Scientist: The target is an SCP2 domain-containing protein from Bacillaceae: MTEIGEIFQRIGGKLKADPSLTKGLAAVYQFQFHDDGSVFQLILNGENSRIEKKEAESPQCTLVMTKEDFIRMTEGNLNGTKAFMSGRLKIKGDMGLALKLQDLFASFRKAANG

The starting nanobody is: QLQLVESGGGLVQAGGSLRLSCTASGFTDALGWFRQGPGKEREFVASIFRANNRIYYADSVKGRFTISRDNAKNTLYLQMNSLKSEDTAVYYCAAARYTYSDGGEYHIYWGKGTRVTVSS

A model of the two together, with the target as the first chain:
């Protein structure tokens, strides 16, 4: 399992264990990785929240980035605003959803077990 | 085509203050400041987003610089206090603006920059 796949699997486990980590947000995030063209979705839907390694649903917010930057983002070590404003991170769709990701990943980091 | 015009750069003594302005020719979803020192890569300074009014600062400027905007004038400000020689740079205004063409995405626009020199 790739490091990205492990990270997404852990997030999926944390969401299954504690659906309240979504803070009531219902959204479909898509991550498209430059490195190899891989696609992952973070689907937030209460108890039905899940991870998909494909475009399973129509995304409302798509982030196009490198895997390295994604790892930094999940660790709280990426300034997402800097990355976006510099053109390093591309965003399609709803910017409000994109802005909520840093807080969402912070919640995932604080959560026990996943 | 969105235009960004910076002003307010100049020569200032270390410990001094300077206020930069950036006027946008139209609507922006986000505005920010970047800077590029001699022989260095462009680095993020500060930004403000319209959607949630959130303000972000680089660690190197927190507590010394303040970003603000005047929506009526489409103008972004950067108040720079307690200036240091390492703040010497060309300061660039940047803006993000949503376009609906090609499935919708944010495009980044840049000003030409304004030079700030901090002397000892």
């Amino acid at each position: 399992m790739t490091e990205i796949g492990e990270i997404f699997q852990r997030i999926g486990g944390k969401l299954k264990a504690d659906p309240s980590l979504t803070k009531g947000l219902a959204a479909v995030y898509q991550f498209q990785f430059h490195d190899d063209g891989s696609v992952f979705q973070l689907i937030l839907n209460g108890e039905n929240s899940r991870i998909e390694k494909k475009e399973a649903e129509s995304p409302q917010c798509t982030l196009v980035m490198t895997k390295e930057d994604f790892i930094r983002m999940t660790e709280g070590n990426l300034n997402g605003t800097k990355a976006f404003m510099s053109g390093r991170l591309k965003i399609k769709g709803d910017m409000g959803l994109a802005l909520k990701l840093q807080d969402l990943f912070a919640s995932f980091r604080k959560a026990a077990n996943g | 085509q969105l235009q960004l015009v910076e002003s307010g750069g100049g020569l200032v003594q270390a410990g001094g203050s300077l206020r930069l302005s950036c006027t946008a020719s139209g609507f922006t979803d986000a505005l920010g400041w970047f800077r590029q020192g001699p022989g260095k890569e462009r680095e993020f300074v500060a930004s403000i987003f319209r959607a949630n009014n959130r303000i972000y600062y680089a660690d190197s400027v927190k507590g010394r610089f303040t970003i603000s905007r005047d929506n009526a004038k489409n103008t972004l400000y950067l108040q720079m206090n307690s200036l240091k020689s390492e703040d010497t740079a060309v300061y660039y205004c940047a803006a993000a603006r949503y376009t609906y063409s090609d499935g919708g995405e944010y495009h980044i626009y840049w000003g030409k920059g304004t030079r700030v020199t901090v002397s000892s």

Where do they meet?

Colleague: On a mostly helical patch, where target Phe84, Met85, Met95 and Leu99 offer a hydrophobic surface. Beside it, target Ile91 and Lys92 lie on a strand leading to a loop at Gly93. Numbering is sequential along each chain, rather than by an antibody scheme. Every structure and outcome here is predicted, and none is measured.

Scientist: What does the first trial, p.Ala95Trp/p.Ile108Val in the binder's CDR3, do?

Colleague: It ranks worse than the start, with no reliable binding arrangement. Binder Ala95 grazes target Met85, and binder Ile108 rests on target Phe84 and Met85. Tryptophan may crowd that surface, or valine may cover too little of it.

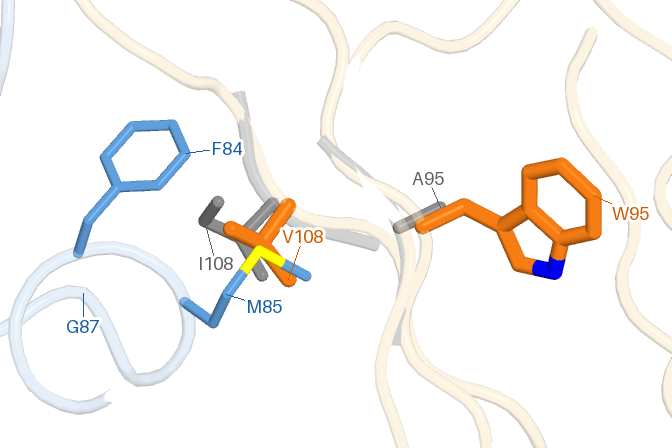
Replacements p.Ala95Trp/p.Ile108Val on the earlier pose, with old side chains gray, new ones orange, and target Phe84, Met85 and Gly87 blue. Here and below, any dashes link polar atoms that lie close in one sampled model; the text follows the consensus of the predictions, so the two can differ.

Scientist: And p.Glu105Ile, also in CDR3?

Colleague: It is predicted to stabilize the complex and becomes the best design so far. Glutamate lies against target Lys92, whereas isoleucine also reaches Lys90, perhaps suiting the lysines' hydrocarbon stems. Elsewhere, binder Tyr56 gains target Leu99, while binder Tyr98 eases off target Gly93.

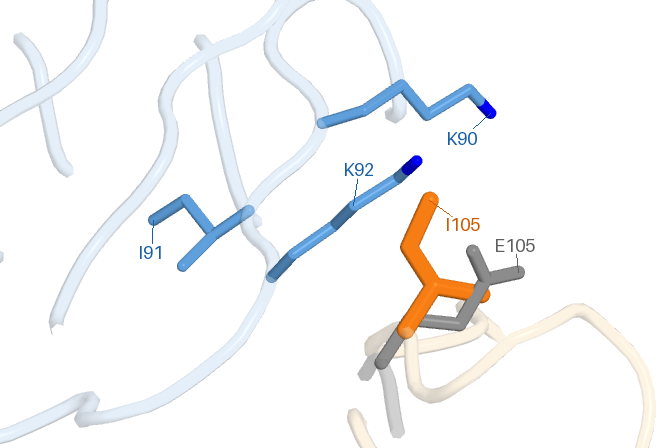
Replacement p.Glu105Ile beside target Lys90, Ile91 and Lys92.

Scientist: What about p.Ala95Val/p.Ala96Ile?

Colleague: That ranks far worse, and the binder cannot be placed confidently. Binder Ala95 skims target Met85, and binder Ala96 sits against target Phe84. There may be too little room for a branched side chain at one or both positions.

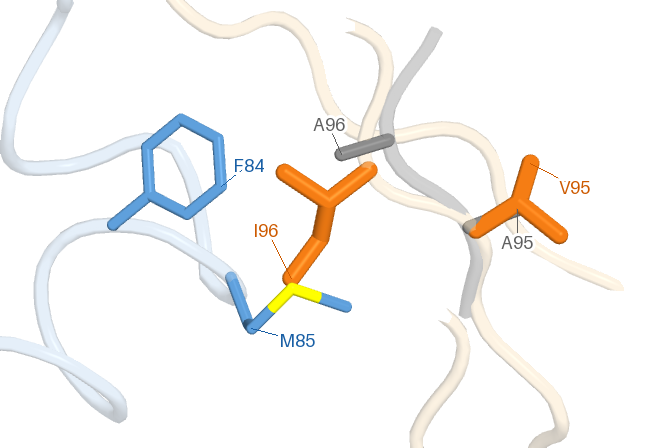
Replacements p.Ala95Val/p.Ala96Ile on the earlier pose, with target Phe84 and Met85.

Scientist: How does p.Phe49Trp, in CDR2, fare?

Colleague: It is predicted to destabilize the complex greatly. Binder Phe49 is central, touching target Thr81, Phe84, Met85, Met95 and Leu99. Tryptophan yields no dependable pose, possibly because its larger ring does not fit among them.

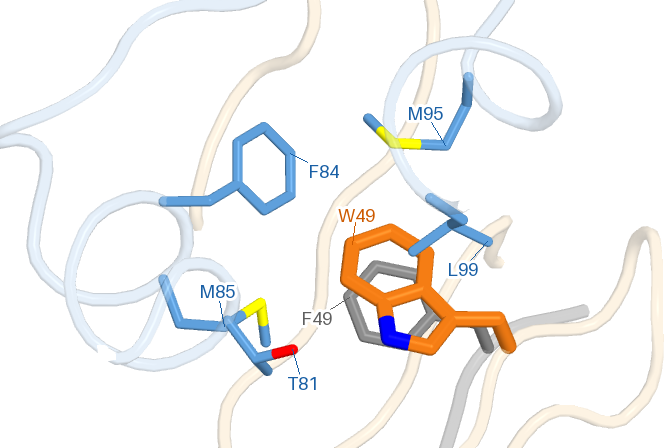
Replacement p.Phe49Trp among target Thr81, Phe84, Met85, Met95 and Leu99.

Scientist: And p.Phe49Val/p.Tyr106Trp?

Colleague: The pair ranks far worse, leaving the pose uncertain. Binder Tyr106, in CDR3, lies against target Phe84, Ile91 and Met95, and hydrogen-bonds to the target backbone at Ile91 and Gly93. Enlarging it could disturb that fit, while valine could leave a gap where the phenyl ring sits. This trial cannot separate the two.

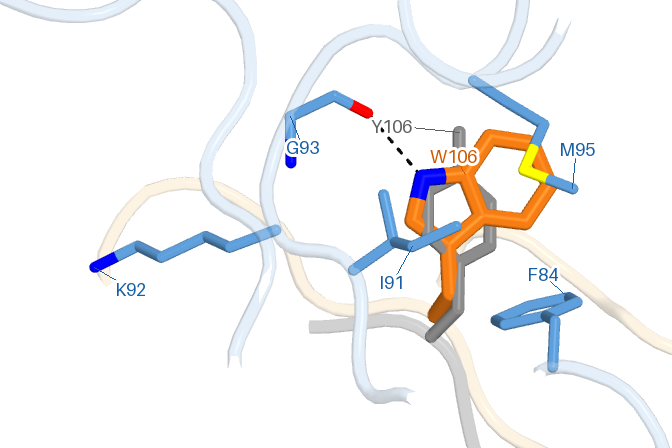
Replacement p.Tyr106Trp with target Phe84, Ile91, Gly93 and Met95.

Scientist: What happens with p.Ala30Val/p.Tyr98Phe?

Colleague: It ranks far worse, with no convincing placement. Binder Ala30, in CDR1, rests on target Met85, and binder Tyr98 only brushes target Gly93. Added bulk at the first or a missing hydroxyl at the second might be responsible.

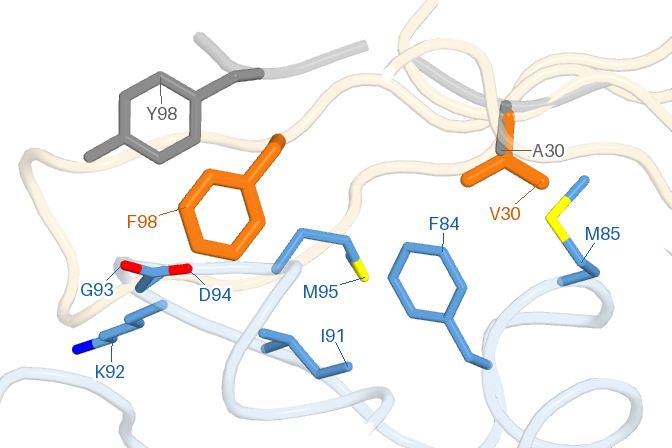
Replacements p.Ala30Val/p.Tyr98Phe on the earlier pose, with target residues including Phe84, Met85 and Gly93.

Scientist: And p.Phe49Thr alone?

Colleague: The prediction is a large destabilization, with no settled pose. Small, polar threonine probably cannot cover the hydrophobic target surface that phenylalanine spans.

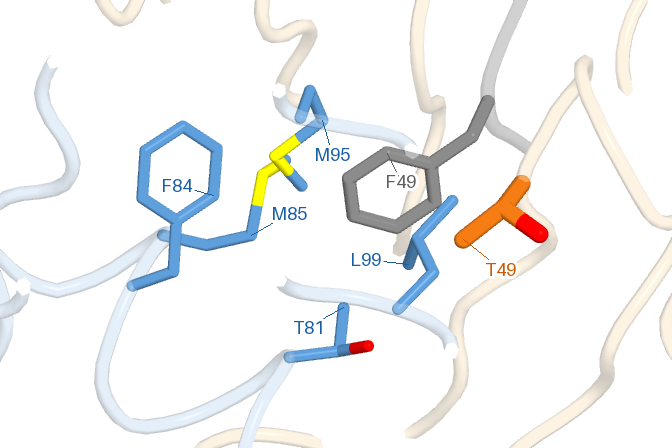
Replacement p.Phe49Thr among target Thr81, Phe84, Met85, Met95 and Leu99.

Scientist: How about p.Ser47His/p.Arg54Asn, around CDR2?

Colleague: Together they rank far worse and give no trustworthy arrangement. Binder Ser47 lightly touches target Thr81 and Met85, while binder Arg54 forms a salt bridge with target Asp103. Neutral asparagine cannot keep that charge pairing, and histidine may be too bulky. Either could matter.

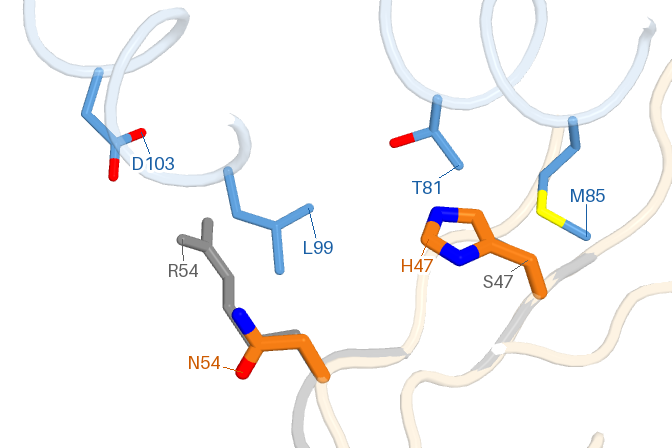
Replacements p.Ser47His/p.Arg54Asn on the earlier pose, with target Thr81, Met85, Leu99 and Asp103.

Scientist: What does p.Ala51Asn do in that loop?

Colleague: It ranks worse, and its placement is doubtful. Binder Ala51 just reaches target Met95, Gly96 and Leu99. A larger, polar amide may find neither room nor hydrogen-bond partners there.

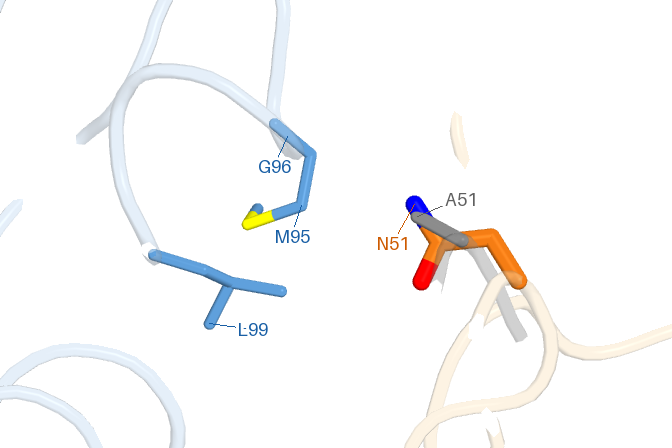
Replacement p.Ala51Asn near target Met95, Gly96 and Leu99.

Scientist: And p.Ala30Leu?

Colleague: It is predicted to destabilize the complex. Alanine fits against target Met85, but leucine gives no reliable pose. Since both are hydrophobic, size is the likelier problem.

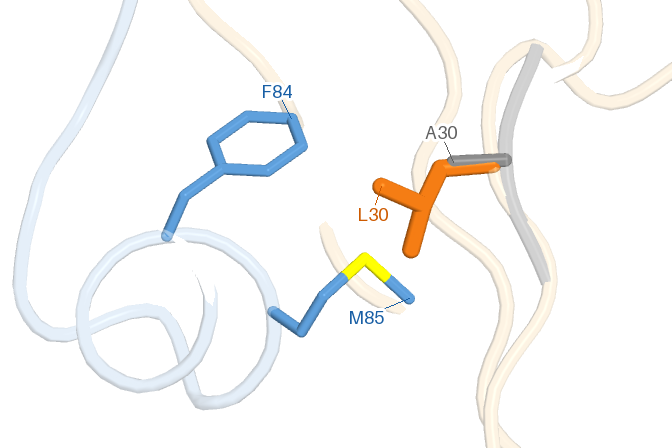
Replacement p.Ala30Leu on the earlier pose, with target Phe84 and Met85.

Scientist: What about p.Tyr98Lys in CDR3?

Colleague: It ranks far better and is carried forward with p.Glu105Ile. Where tyrosine merely brushes target Gly93, lysine hydrogen-bonds to its backbone. Binder Gly104 also gains a backbone-to-backbone hydrogen bond with that glycine, although binder Ile105 loses target Lys90. A flexible hydrogen-bond donor may let CDR3 settle more closely against the target loop.

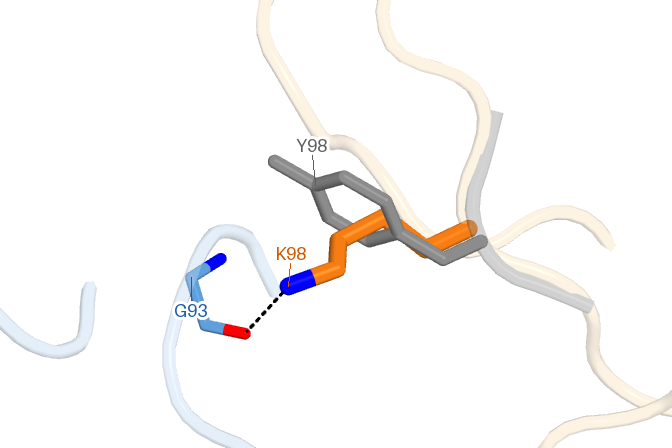
Replacement p.Tyr98Lys beside target Gly93.

Scientist: How does p.Phe49Leu/p.Tyr56Asp compare?

Colleague: It ranks about the same and is not kept. Leucine retains target Thr81 and Leu99 but gives up Phe84, Met85 and Met95. Aspartate loses the tyrosine's contact with target Leu99, yet stays against target Thr81 and adds a hydrogen bond to it. Binder Arg54 trades target Leu99 for a hydrogen bond with target Gln102. At target Gly93, binder Lys98 gains packing and binder Tyr106 loses a hydrogen bond. The gains may offset the losses, so leucine alone is not shown to be harmless.

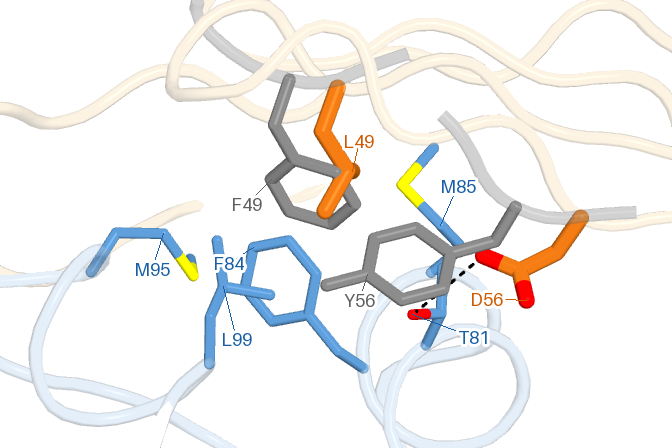
Replacements p.Phe49Leu/p.Tyr56Asp with target Thr81, Phe84, Met85, Met95 and Leu99.

Scientist: And p.Leu31Met/p.Asn52Leu, in CDR1 and CDR2?

Colleague: The pair is predicted to stabilize the complex, and both join the best design so far. Binder residue 31 only grazes target Met85, before and after. Binder Asn52 has no consistent partner, whereas leucine lies on target Gly96, Leu99 and Lys100. That added helix coverage is a plausible cause, though methionine may contribute.

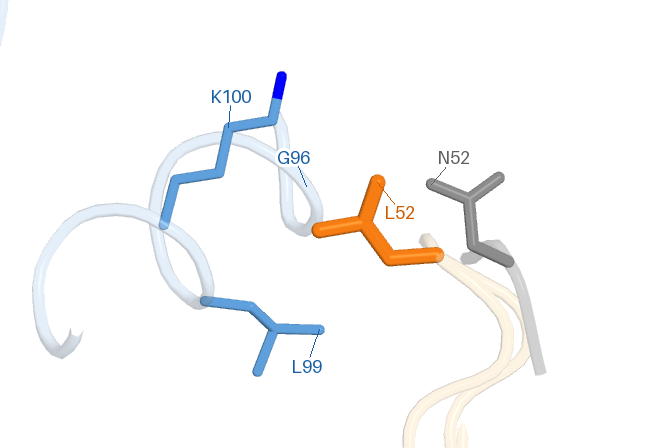
Replacement p.Asn52Leu beside target Gly96, Leu99 and Lys100.

Scientist: What does p.Leu52Ser do?

Colleague: It ranks worse, so leucine stays. Serine loses target Gly96 and Lys100 and scarcely reaches Leu99. Binder Arg54 gains a hydrogen bond to the backbone of target Leu99, while binder Trp110 loses target Ser86. With binder Met31 unchanged, this suggests that leucine's hydrophobic reach matters in itself.

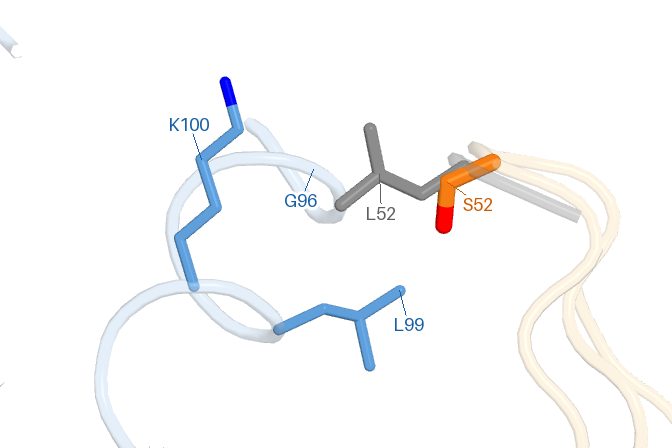
Replacement p.Leu52Ser beside target Gly96, Leu99 and Lys100.

Scientist: How about p.Tyr56Ala?

Colleague: The ranking hardly moves, and tyrosine is retained. Its ring rests on target Thr81 and Leu99, whereas alanine just skims Thr81. Those ring contacts appear dispensable.

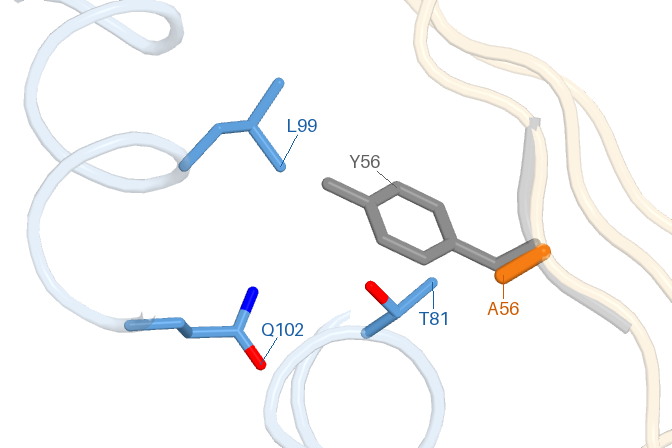
Replacement p.Tyr56Ala near target Thr81, Leu99 and Gln102.

Scientist: And p.Tyr106His?

Colleague: It ranks about level and is not adopted. Histidine loses packing on target Ile91 and the hydrogen bonds to the target backbone at Gly93 and Met95. It still lies against target Phe84 and Met95 and keeps the backbone pairing with Ile91, which may be the more important interactions.

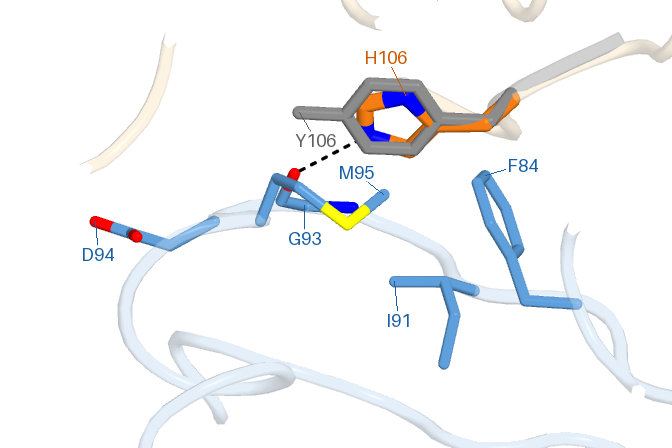
Replacement p.Tyr106His with target Phe84, Ile91, Gly93 and Met95.

Scientist: What about p.Tyr56Lys?

Colleague: It is predicted to destabilize the complex sharply. The binder adopts a different pose, with lysine against target Ser86 instead of Thr81 and Leu99. Alanine is tolerated, so losing the ring is an unlikely explanation. A long, positive side chain may be unwelcome, but the contacts do not establish why.

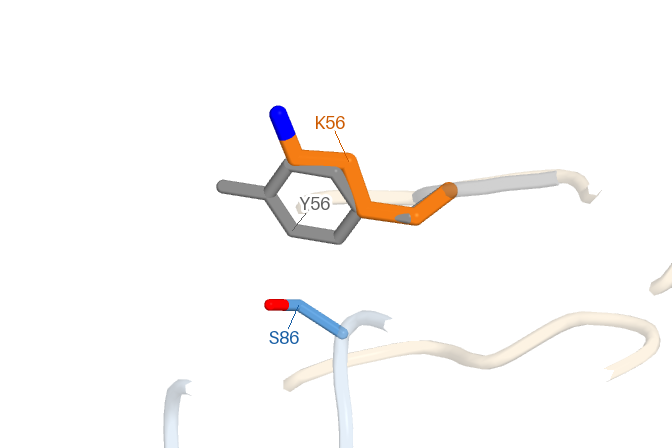
Replacement p.Tyr56Lys near target Ser86, with the old binder laid onto the new pose.

Scientist: Which design ranks best overall?

Colleague: The one carrying p.Leu31Met/p.Asn52Leu/p.Tyr98Lys/p.Glu105Ile, which ranks far better than the start and has a confidently predicted interface: QLQLVESGGGLVQAGGSLRLSCTASGFTDAMGWFRQGPGKEREFVASIFRALNRIYYADSVKGRFTISRDNAKNTLYLQMNSLKSEDTAVYYCAAARKTYSDGGIYHIYWGKGTRVTVSS

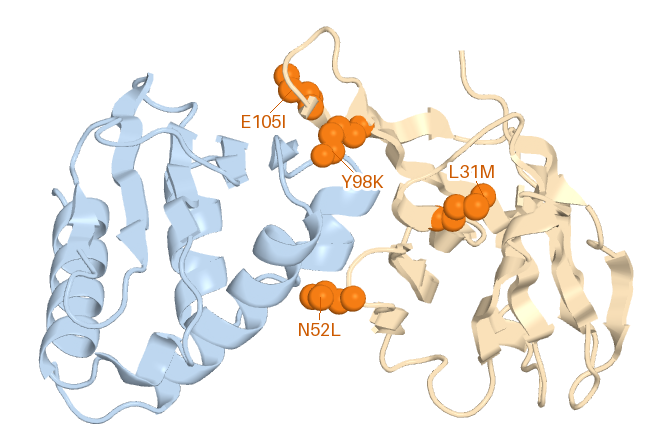
The final complex, with the target pale blue, the binder pale orange, and side chains that differ from the start as orange spheres.

Scientist: So what does this target want from a binder?

Colleague: The predictions favor hydrophobic cover over the target helices, from binder Phe49, Tyr106 and Ile108 at the center and Leu52 further along. On the target strand and loop, they favor binder Ile105 against target Lys92, binder Lys98 hydrogen-bonded to target Gly93, and backbone pairing through binder residues 104 and 106. The best design also keeps binder Arg54 paired with target Asp103, and framework Phe34, Phe44 and Trp110 against the helical surface, though no trial isolates their roles.

Binder position 106 accepts histidine, and 56 accepts alanine but not lysine. The predictions disfavor tryptophan or threonine at binder position 49, leucine at 30 and asparagine at 51. They also lean toward small side chains at binder positions 47, 95 and 96, although that evidence comes only from paired replacements.